Biochemist: The surface this nanobody covers, on a PRC-barrel domain-containing protein from an Actinomycetes bacterium, spans loops, helices and strands.

The target's sequence is: MRSRPATELLRLPVRLRGIRLGRPIDLLLDPVEWRALGFVVHCGDEGSRFLVFAAADLLEDAIDVSSVLLLLEDVGFYRDRSRSLRDLLGDELRDLLVGPDGSIEALVVERDGVVQRIDPTGVPVEPEHVSTA

The starting binder is: QVQLQESGGGLVQAGGSLRLSCAASGSFFLLYSMGWYRQAPGKEREFVAAILRNGGTDYADSVKGRFTISRDNAKNTVYLQMNSLKPEDTAVYYCAVIYLSPSDAAYWGQGTQVTVSS

This is the structural model for those sequences.
Amino acid sequence: MRSRPATELLRLPVRLRGIRLGRPIDLLLDPVEWRALGFVVHCGDEGSRFLVFAAADLLEDAIDVSSVLLLLEDVGFYRDRSRSLRDLLGDELRDLLVGPDGSIEALVVERDGVVQRIDPTGVPVEPEHVSTA
Amino acid sequence: QVQLQESGGGLVQAGGSLRLSCAASGSFFLLYSMGWYRQAPGKEREFVAAILRNGGTDYADSVKGRFTISRDNAKNTVYLQMNSLKPEDTAVYYCAVIYLSPSDAAYWGQGTQVTVSS
């Protein structure tokens, strides 16, 4: 399983047996080890829930869960112990590459109009071109 | 893991200036908030200054207006510009990663000695 841009993961529906339960609106990160802790999932009228990253089955077109019980109610508990991807992204930091185990494998940064991928040592691997969505 | 190396310390007369540097390696520097701390002989290590990853800064009351913290994310480096130095600023200065608050710091460097003579 390849690493994936965190912003790509946030565009996937969260599903149970093919039924959409919600959409991820944020990815929460462990500030000590910088690993994905899980997703904040917006579930319509029921509000937001937290889905632990290890409990999510990351498919090409969806984030699958095996039970609604994996969508935890106390999002604030997890936010207080983490860093928000939404807060981290900005003018310089454009994205993170997230491995299948939740590890952060690279940063995607933009400096002087040039998009670069930076590995854990901080050394750019290769430039990336900015594209319009 | 993050590895931090401080430099720029030395002996300076009161009223003088020094600029400390903290080089980071082995980590995603851009993701961290960073801080400077100091420890004088016989005293506990104390907070000096912090710079958040978004650029926000905070200072101990004793150095506010005299010290300036800054960062260069492209060079993985944090700086502490120390002006109007006083003998009371004499200490070993340490750089550290700040997790959630300035009291929650780790990955300490080995420190750099600053000595301010009167």

Where do they meet?

Structural biologist: Structures and outcomes here are computed rather than measured, with binding judged from each variant's predicted interface. Numbering runs sequentially along each chain, not by an antibody scheme. The binder's CDR1 loop covers a largely hydrophobic target patch including Trp34, Leu93, Leu107 and Pro120. CDR2 meets the target's helical Leu88, and CDR3 its loop residues Pro31 and Val32. Each round is compared with the reference, the best design so far.

Biochemist: In CDR1, binder Leu31 rests against target Trp34, Leu88 and Leu107. What does Leu31 to Ile do?

Structural biologist: The modelled interaction gets weaker, and no reliable pose emerges. Isoleucine is just as large but branches nearer the backbone, so shape probably matters here.

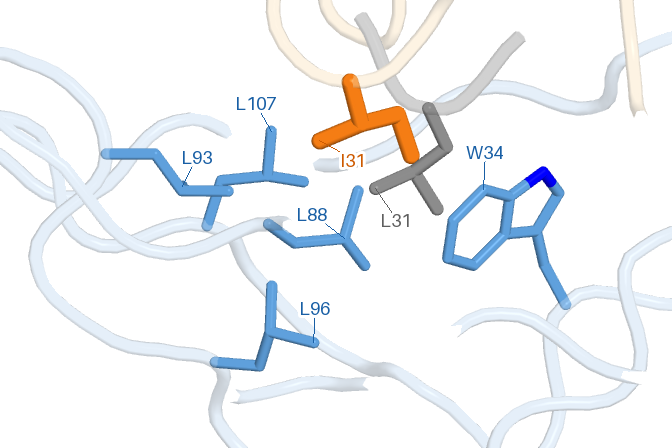
Binder Leu31 to Ile, with the old side chain gray, the new one orange, and target residues including Trp34, Leu88 and Leu107 blue. The close-ups each come from a single predicted structure, whose polar contacts are dashed; the text counts only contacts that most of the models share.

Biochemist: And Leu31 to Val, against that same patch?

Structural biologist: That is strongly disfavored by the calculation, with the binder's placement uncertain. Valine branches early and is also shorter, so it may fall short of the patch.

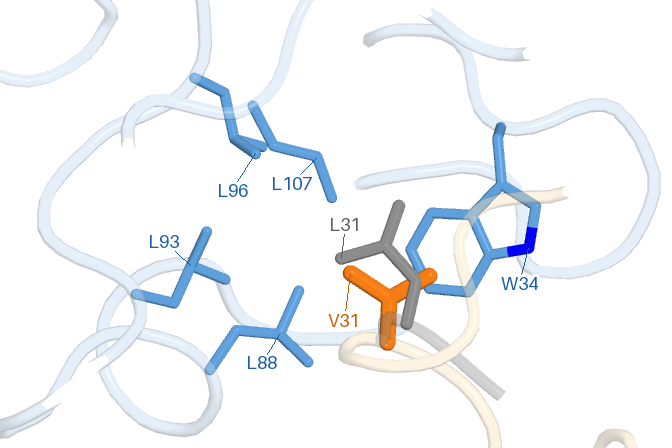
Binder Leu31 to Val, with target Trp34, Leu88 and Leu107.

Biochemist: Next door, binder Tyr32 leans on target Trp34. What about Tyr32 to Asn?

Structural biologist: The modelled interface deteriorates. New contacts cannot be assigned, but a small amide seems a poor substitute for a ring against tryptophan.

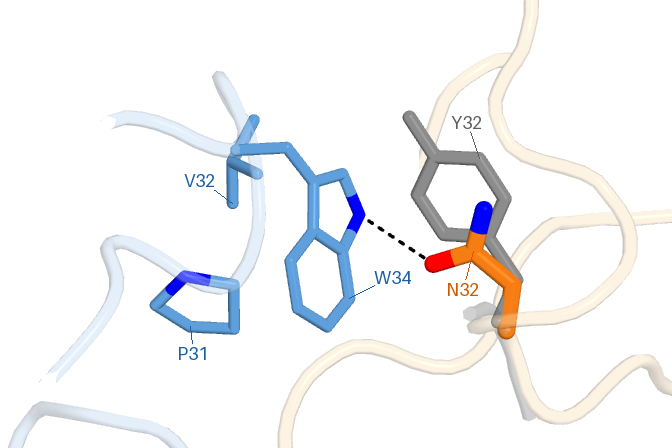
Binder Tyr32 to Asn, with target Pro31, Val32 and Trp34.

Biochemist: Ser27 in CDR1 only grazes target Pro120 and Thr121. How does Ser27 to Asn fare?

Structural biologist: The variant is expected to be a weaker binder. It has no dependable pose, and serine's light contacts don't explain the loss.

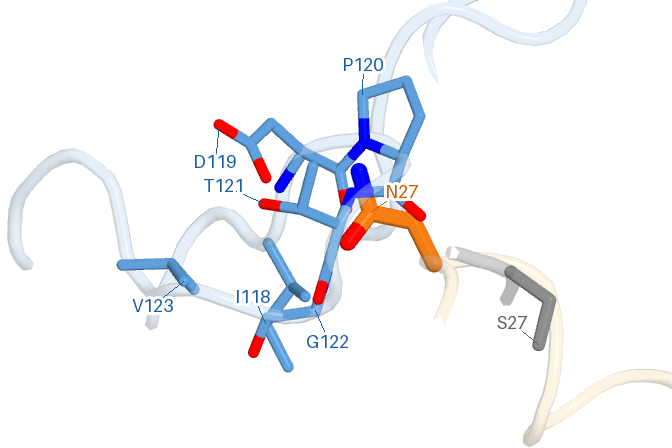
Binder Ser27 to Asn, overlaid on the reference pose, with target Asp119, Pro120 and Thr121.

Biochemist: Back at the patch of target Trp34, Leu88 and Leu107, what about binder Leu31 to Arg?

Structural biologist: It is computed to be very unfavorable. The geometry is unresolved, but burying a charge among hydrophobic side chains is probably costly.

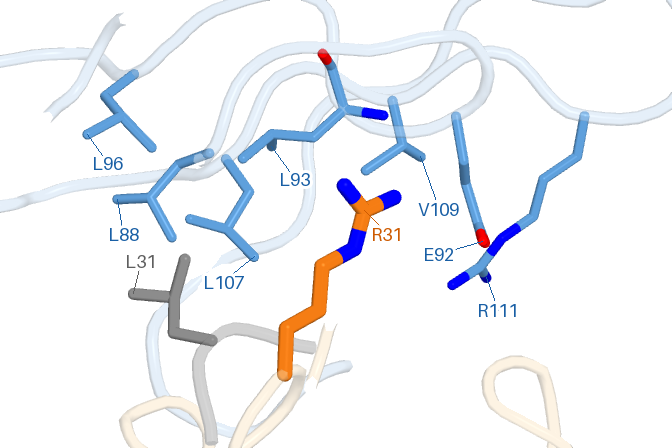
Binder Leu31 to Arg, overlaid on the reference pose, with target Leu88, Leu93 and Leu107.

Biochemist: In CDR2, Arg53 touches target Leu88 and hydrogen-bonds to its backbone. What happens with Arg53 to Trp?

Structural biologist: The modelled interface improves, and this replaces the starting design as the reference. Tryptophan lies against target Arg83, Asp87 and Leu88, hydrogen-bonding to the Asp87 backbone. Its broad ring likely covers more surface while still offering a hydrogen-bond donor.

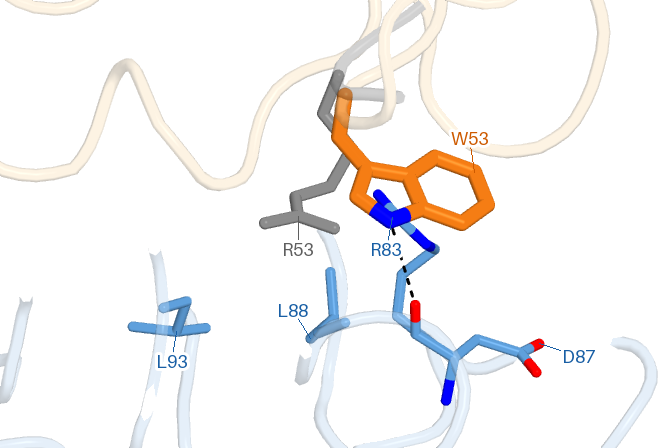
Binder Arg53 to Trp, with target Arg83, Asp87 and Leu88.

Biochemist: Leu30 in CDR1 now contacts target Glu92, Leu93 and Leu107. What about Leu30 to Asn?

Structural biologist: The modelled interaction gets much weaker, leaving no trustworthy pose. A polar amide presumably cannot replace leucine's packing against the target's leucines.

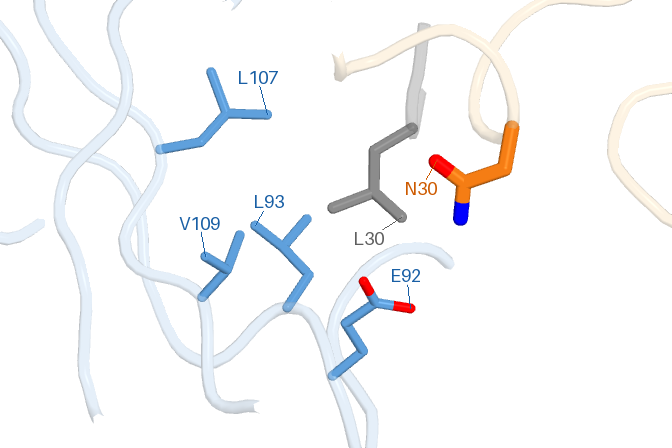
Binder Leu30 to Asn, with target Glu92, Leu93 and Leu107.

Biochemist: This round combines binder Ser27 to Leu, Leu31 to Ile, Ser33 to Arg and, in CDR3, Tyr99 to Phe. Ser27 now hydrogen-bonds to the backbone of target Asp119 and Pro120, and Leu31 meets target Trp34 and Leu107. Ser33 brushes target Arg83, while Tyr99 covers target Pro31 and Val32. What results?

Structural biologist: The calculation strongly disfavors the set and gives no clear placement. Ile31 is already unfavorable alone, and Arg33 might repel target Arg83, but the blame cannot be apportioned.

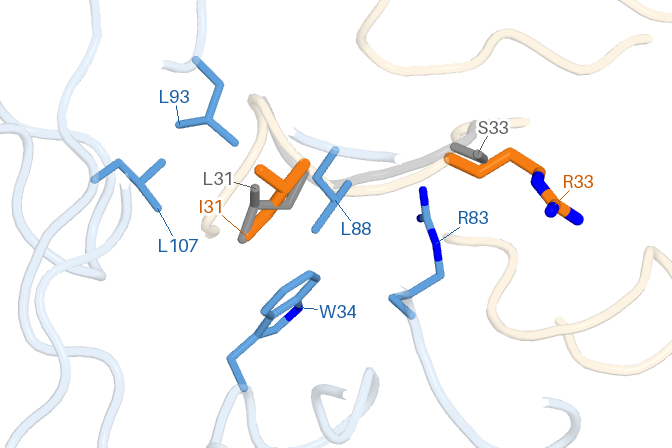
Binder Leu31 to Ile and Ser33 to Arg, with target Trp34, Arg83 and Leu107.

Biochemist: What about binder Tyr99 to Val alone, replacing that ring over target Pro31 and Val32?

Structural biologist: It is computed to be favorable and joins the reference. Valine keeps only the contact with target Pro31. A compact side chain may fit this loop more easily, though the contacts don't account for the gain.

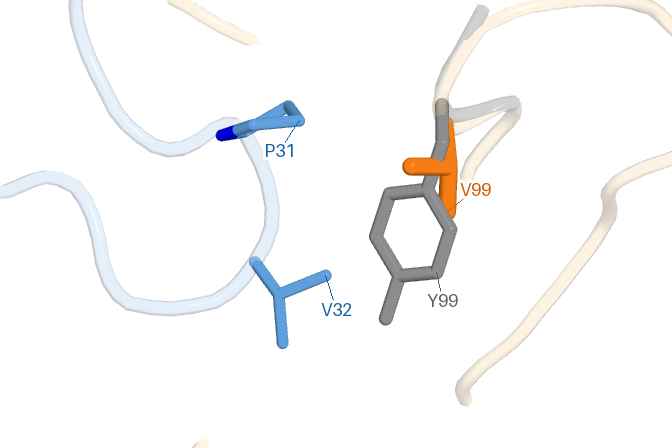
Binder Tyr99 to Val, with target Pro31 and Val32.

Biochemist: Leu52 in CDR2 makes no lasting contact with the target. What does Leu52 to Ser do?

Structural biologist: A weaker binder is expected. Serine doesn't engage the target either, so the effect may be indirect, perhaps through the positioning of binder Trp53.

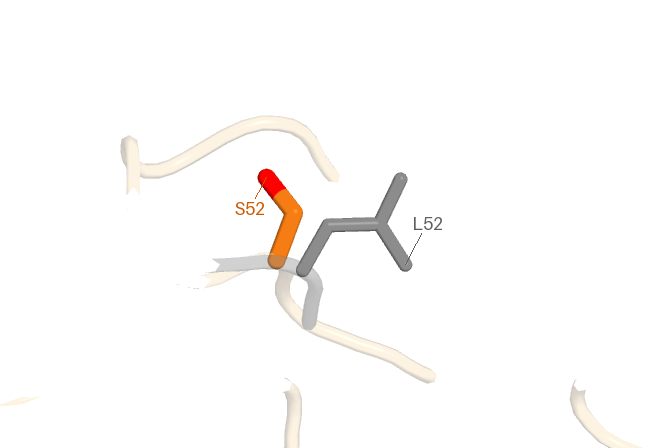
Binder Leu52 to Ser, with no target residue near enough to draw.

Biochemist: Now take binder Leu30 to Phe, Tyr32 to Arg, Trp53 to His and, in CDR3, Leu100 to Gly. Leu30 touches target Glu92, Leu107 and Val109, and Tyr32 target Trp34. Trp53 covers target Arg83, Asp87 and Leu88, and Leu100 target Pro31 and Arg81. How does this go?

Structural biologist: The modelled interface deteriorates sharply, with no settled pose. Several packing side chains are replaced at once, which plausibly costs hydrophobic contact, but none can be singled out.

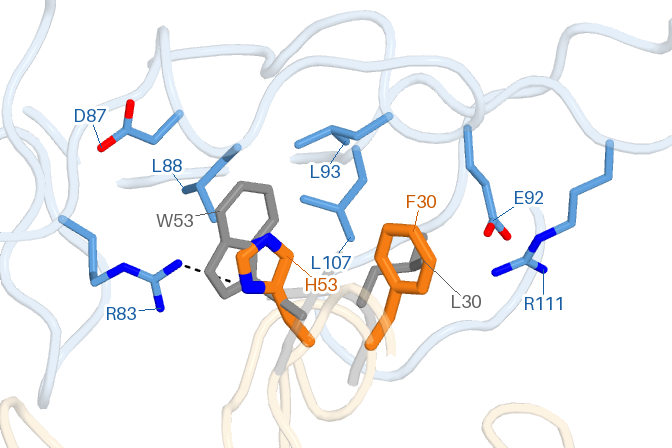
Binder Leu30 to Phe and Trp53 to His, with target Arg83, Leu88, Glu92 and Leu107.

Biochemist: And binder Trp53 to Lys by itself, where the ring meets target Arg83, Asp87 and Leu88?

Structural biologist: That is heavily disfavored by the calculation. Like the original arginine, lysine touches target Leu88 and hydrogen-bonds to its backbone, forming no salt bridge with target Asp87. Broad packing appears more valuable here than positive charge.

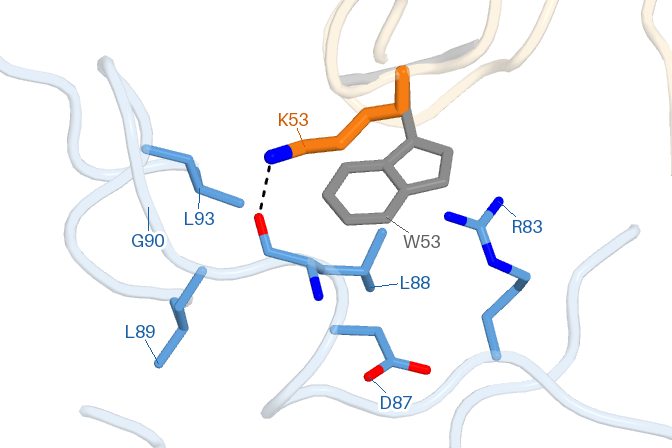
Binder Trp53 to Lys, with target Arg83, Asp87 and Leu88.

Biochemist: Consider binder Leu31 to Ile, Tyr32 to Phe, Trp53 to Asn and Leu100 to Ile. The old CDR1 pair shares target Trp34, Trp53 covers the site around target Asp87, and Leu100 meets target Pro31 and Arg81. What is predicted?

Structural biologist: The modelled interaction gets far weaker, and the pose shifts. Ile31 and Phe32 keep their partners, Ile100 adds target Ser82, and Asn53 hydrogen-bonds to target Arg83 and the Leu88 backbone. Losing tryptophan's packing is a plausible cause, though this round doesn't isolate it.

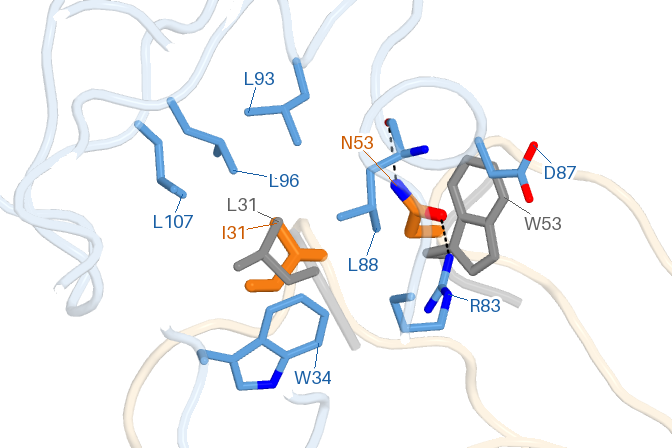
Binder Leu31 to Ile and Trp53 to Asn, with target Trp34, Arg83, Leu88 and Leu107.

Biochemist: What about Phe29 to Leu and Tyr32 to Trp in CDR1, with Pro102 to Val and Ser103 to Thr in CDR3? Of these, only Tyr32 has a steady partner, target Trp34.

Structural biologist: The calculation favors the set, and all four carry forward. Trp32 spans target Pro31, Val32 and Trp34, Leu29 skims target Pro120, and the CDR3 pair stays uninvolved. Binder Leu30 loses its contact with target Glu92. The larger ring may help, but the credit belongs to the group.

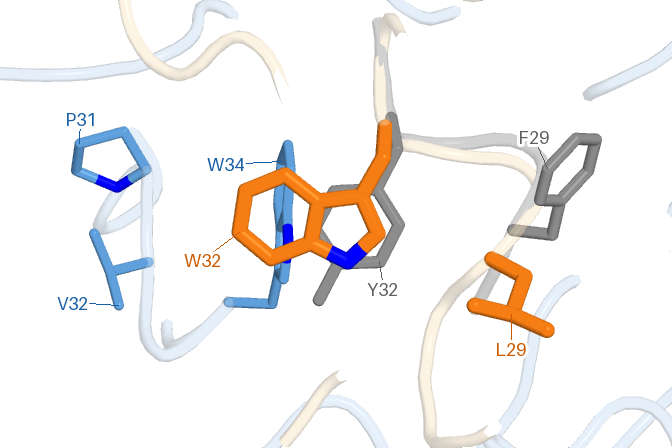
Binder Tyr32 to Trp and Phe29 to Leu, with target Pro31, Val32 and Trp34.

Biochemist: Met34 in CDR1 has no consistent target contact. What does Met34 to Phe do?

Structural biologist: The modelled interaction gets stronger, so this becomes the reference. Phenylalanine gains no target contact to explain it. This position usually faces the nanobody's core, so it might brace CDR1.

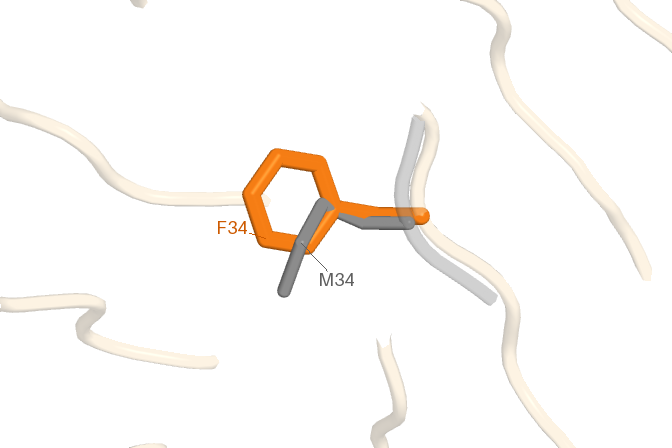
Binder Met34 to Phe, with no target residue close enough to show.

Biochemist: Which design comes out best overall?

Structural biologist: That latest reference, expected to be a much stronger binder than the start: QVQLQESGGGLVQAGGSLRLSCAASGSFLLLWSFGWYRQAPGKEREFVAAILWNGGTDYADSVKGRFTISRDNAKNTVYLQMNSLKPEDTAVYYCAVIVLSVTDAAYWGQGTQVTVSS

It carries Phe29 to Leu, Tyr32 to Trp, Met34 to Phe, Arg53 to Trp, Tyr99 to Val, Pro102 to Val and Ser103 to Thr.

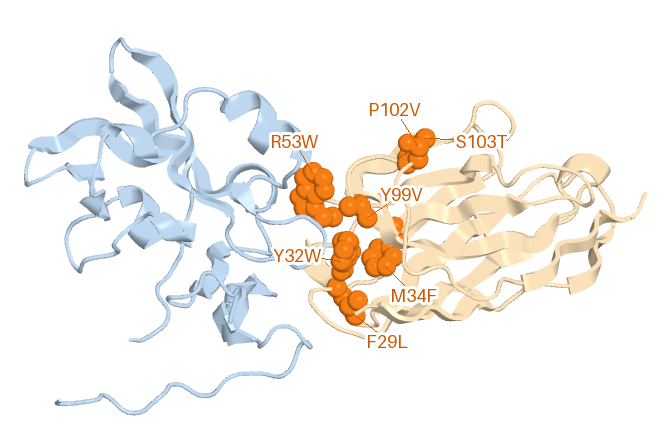
The final complex, with the target pale blue, the binder pale orange, and side chains that differ from the start as orange spheres.

Biochemist: So what does this target want from a binder?

Structural biologist: The predictions favor well-fitted hydrophobic and aromatic side chains. Binder Phe28, never varied, joins Leu30 and Leu31 around target Leu107, and an aromatic at binder position 32 covers target Trp34. Binder Trp53 spreads over target Arg83, Asp87 and Leu88, while compact Val99 and its neighbor Leu100 meet target Pro31. At the edges, the binder's small Ser27 sits against target Pro120, and framework Asn73 hydrogen-bonds to target Glu92.

Behind the interface, the predictions prefer Phe34 and Leu52 in the binder. They argue against early branching or arginine at binder position 31, asparagine at 27, 30 or 32, and trading the ring at 53 for a flexible, positively charged chain.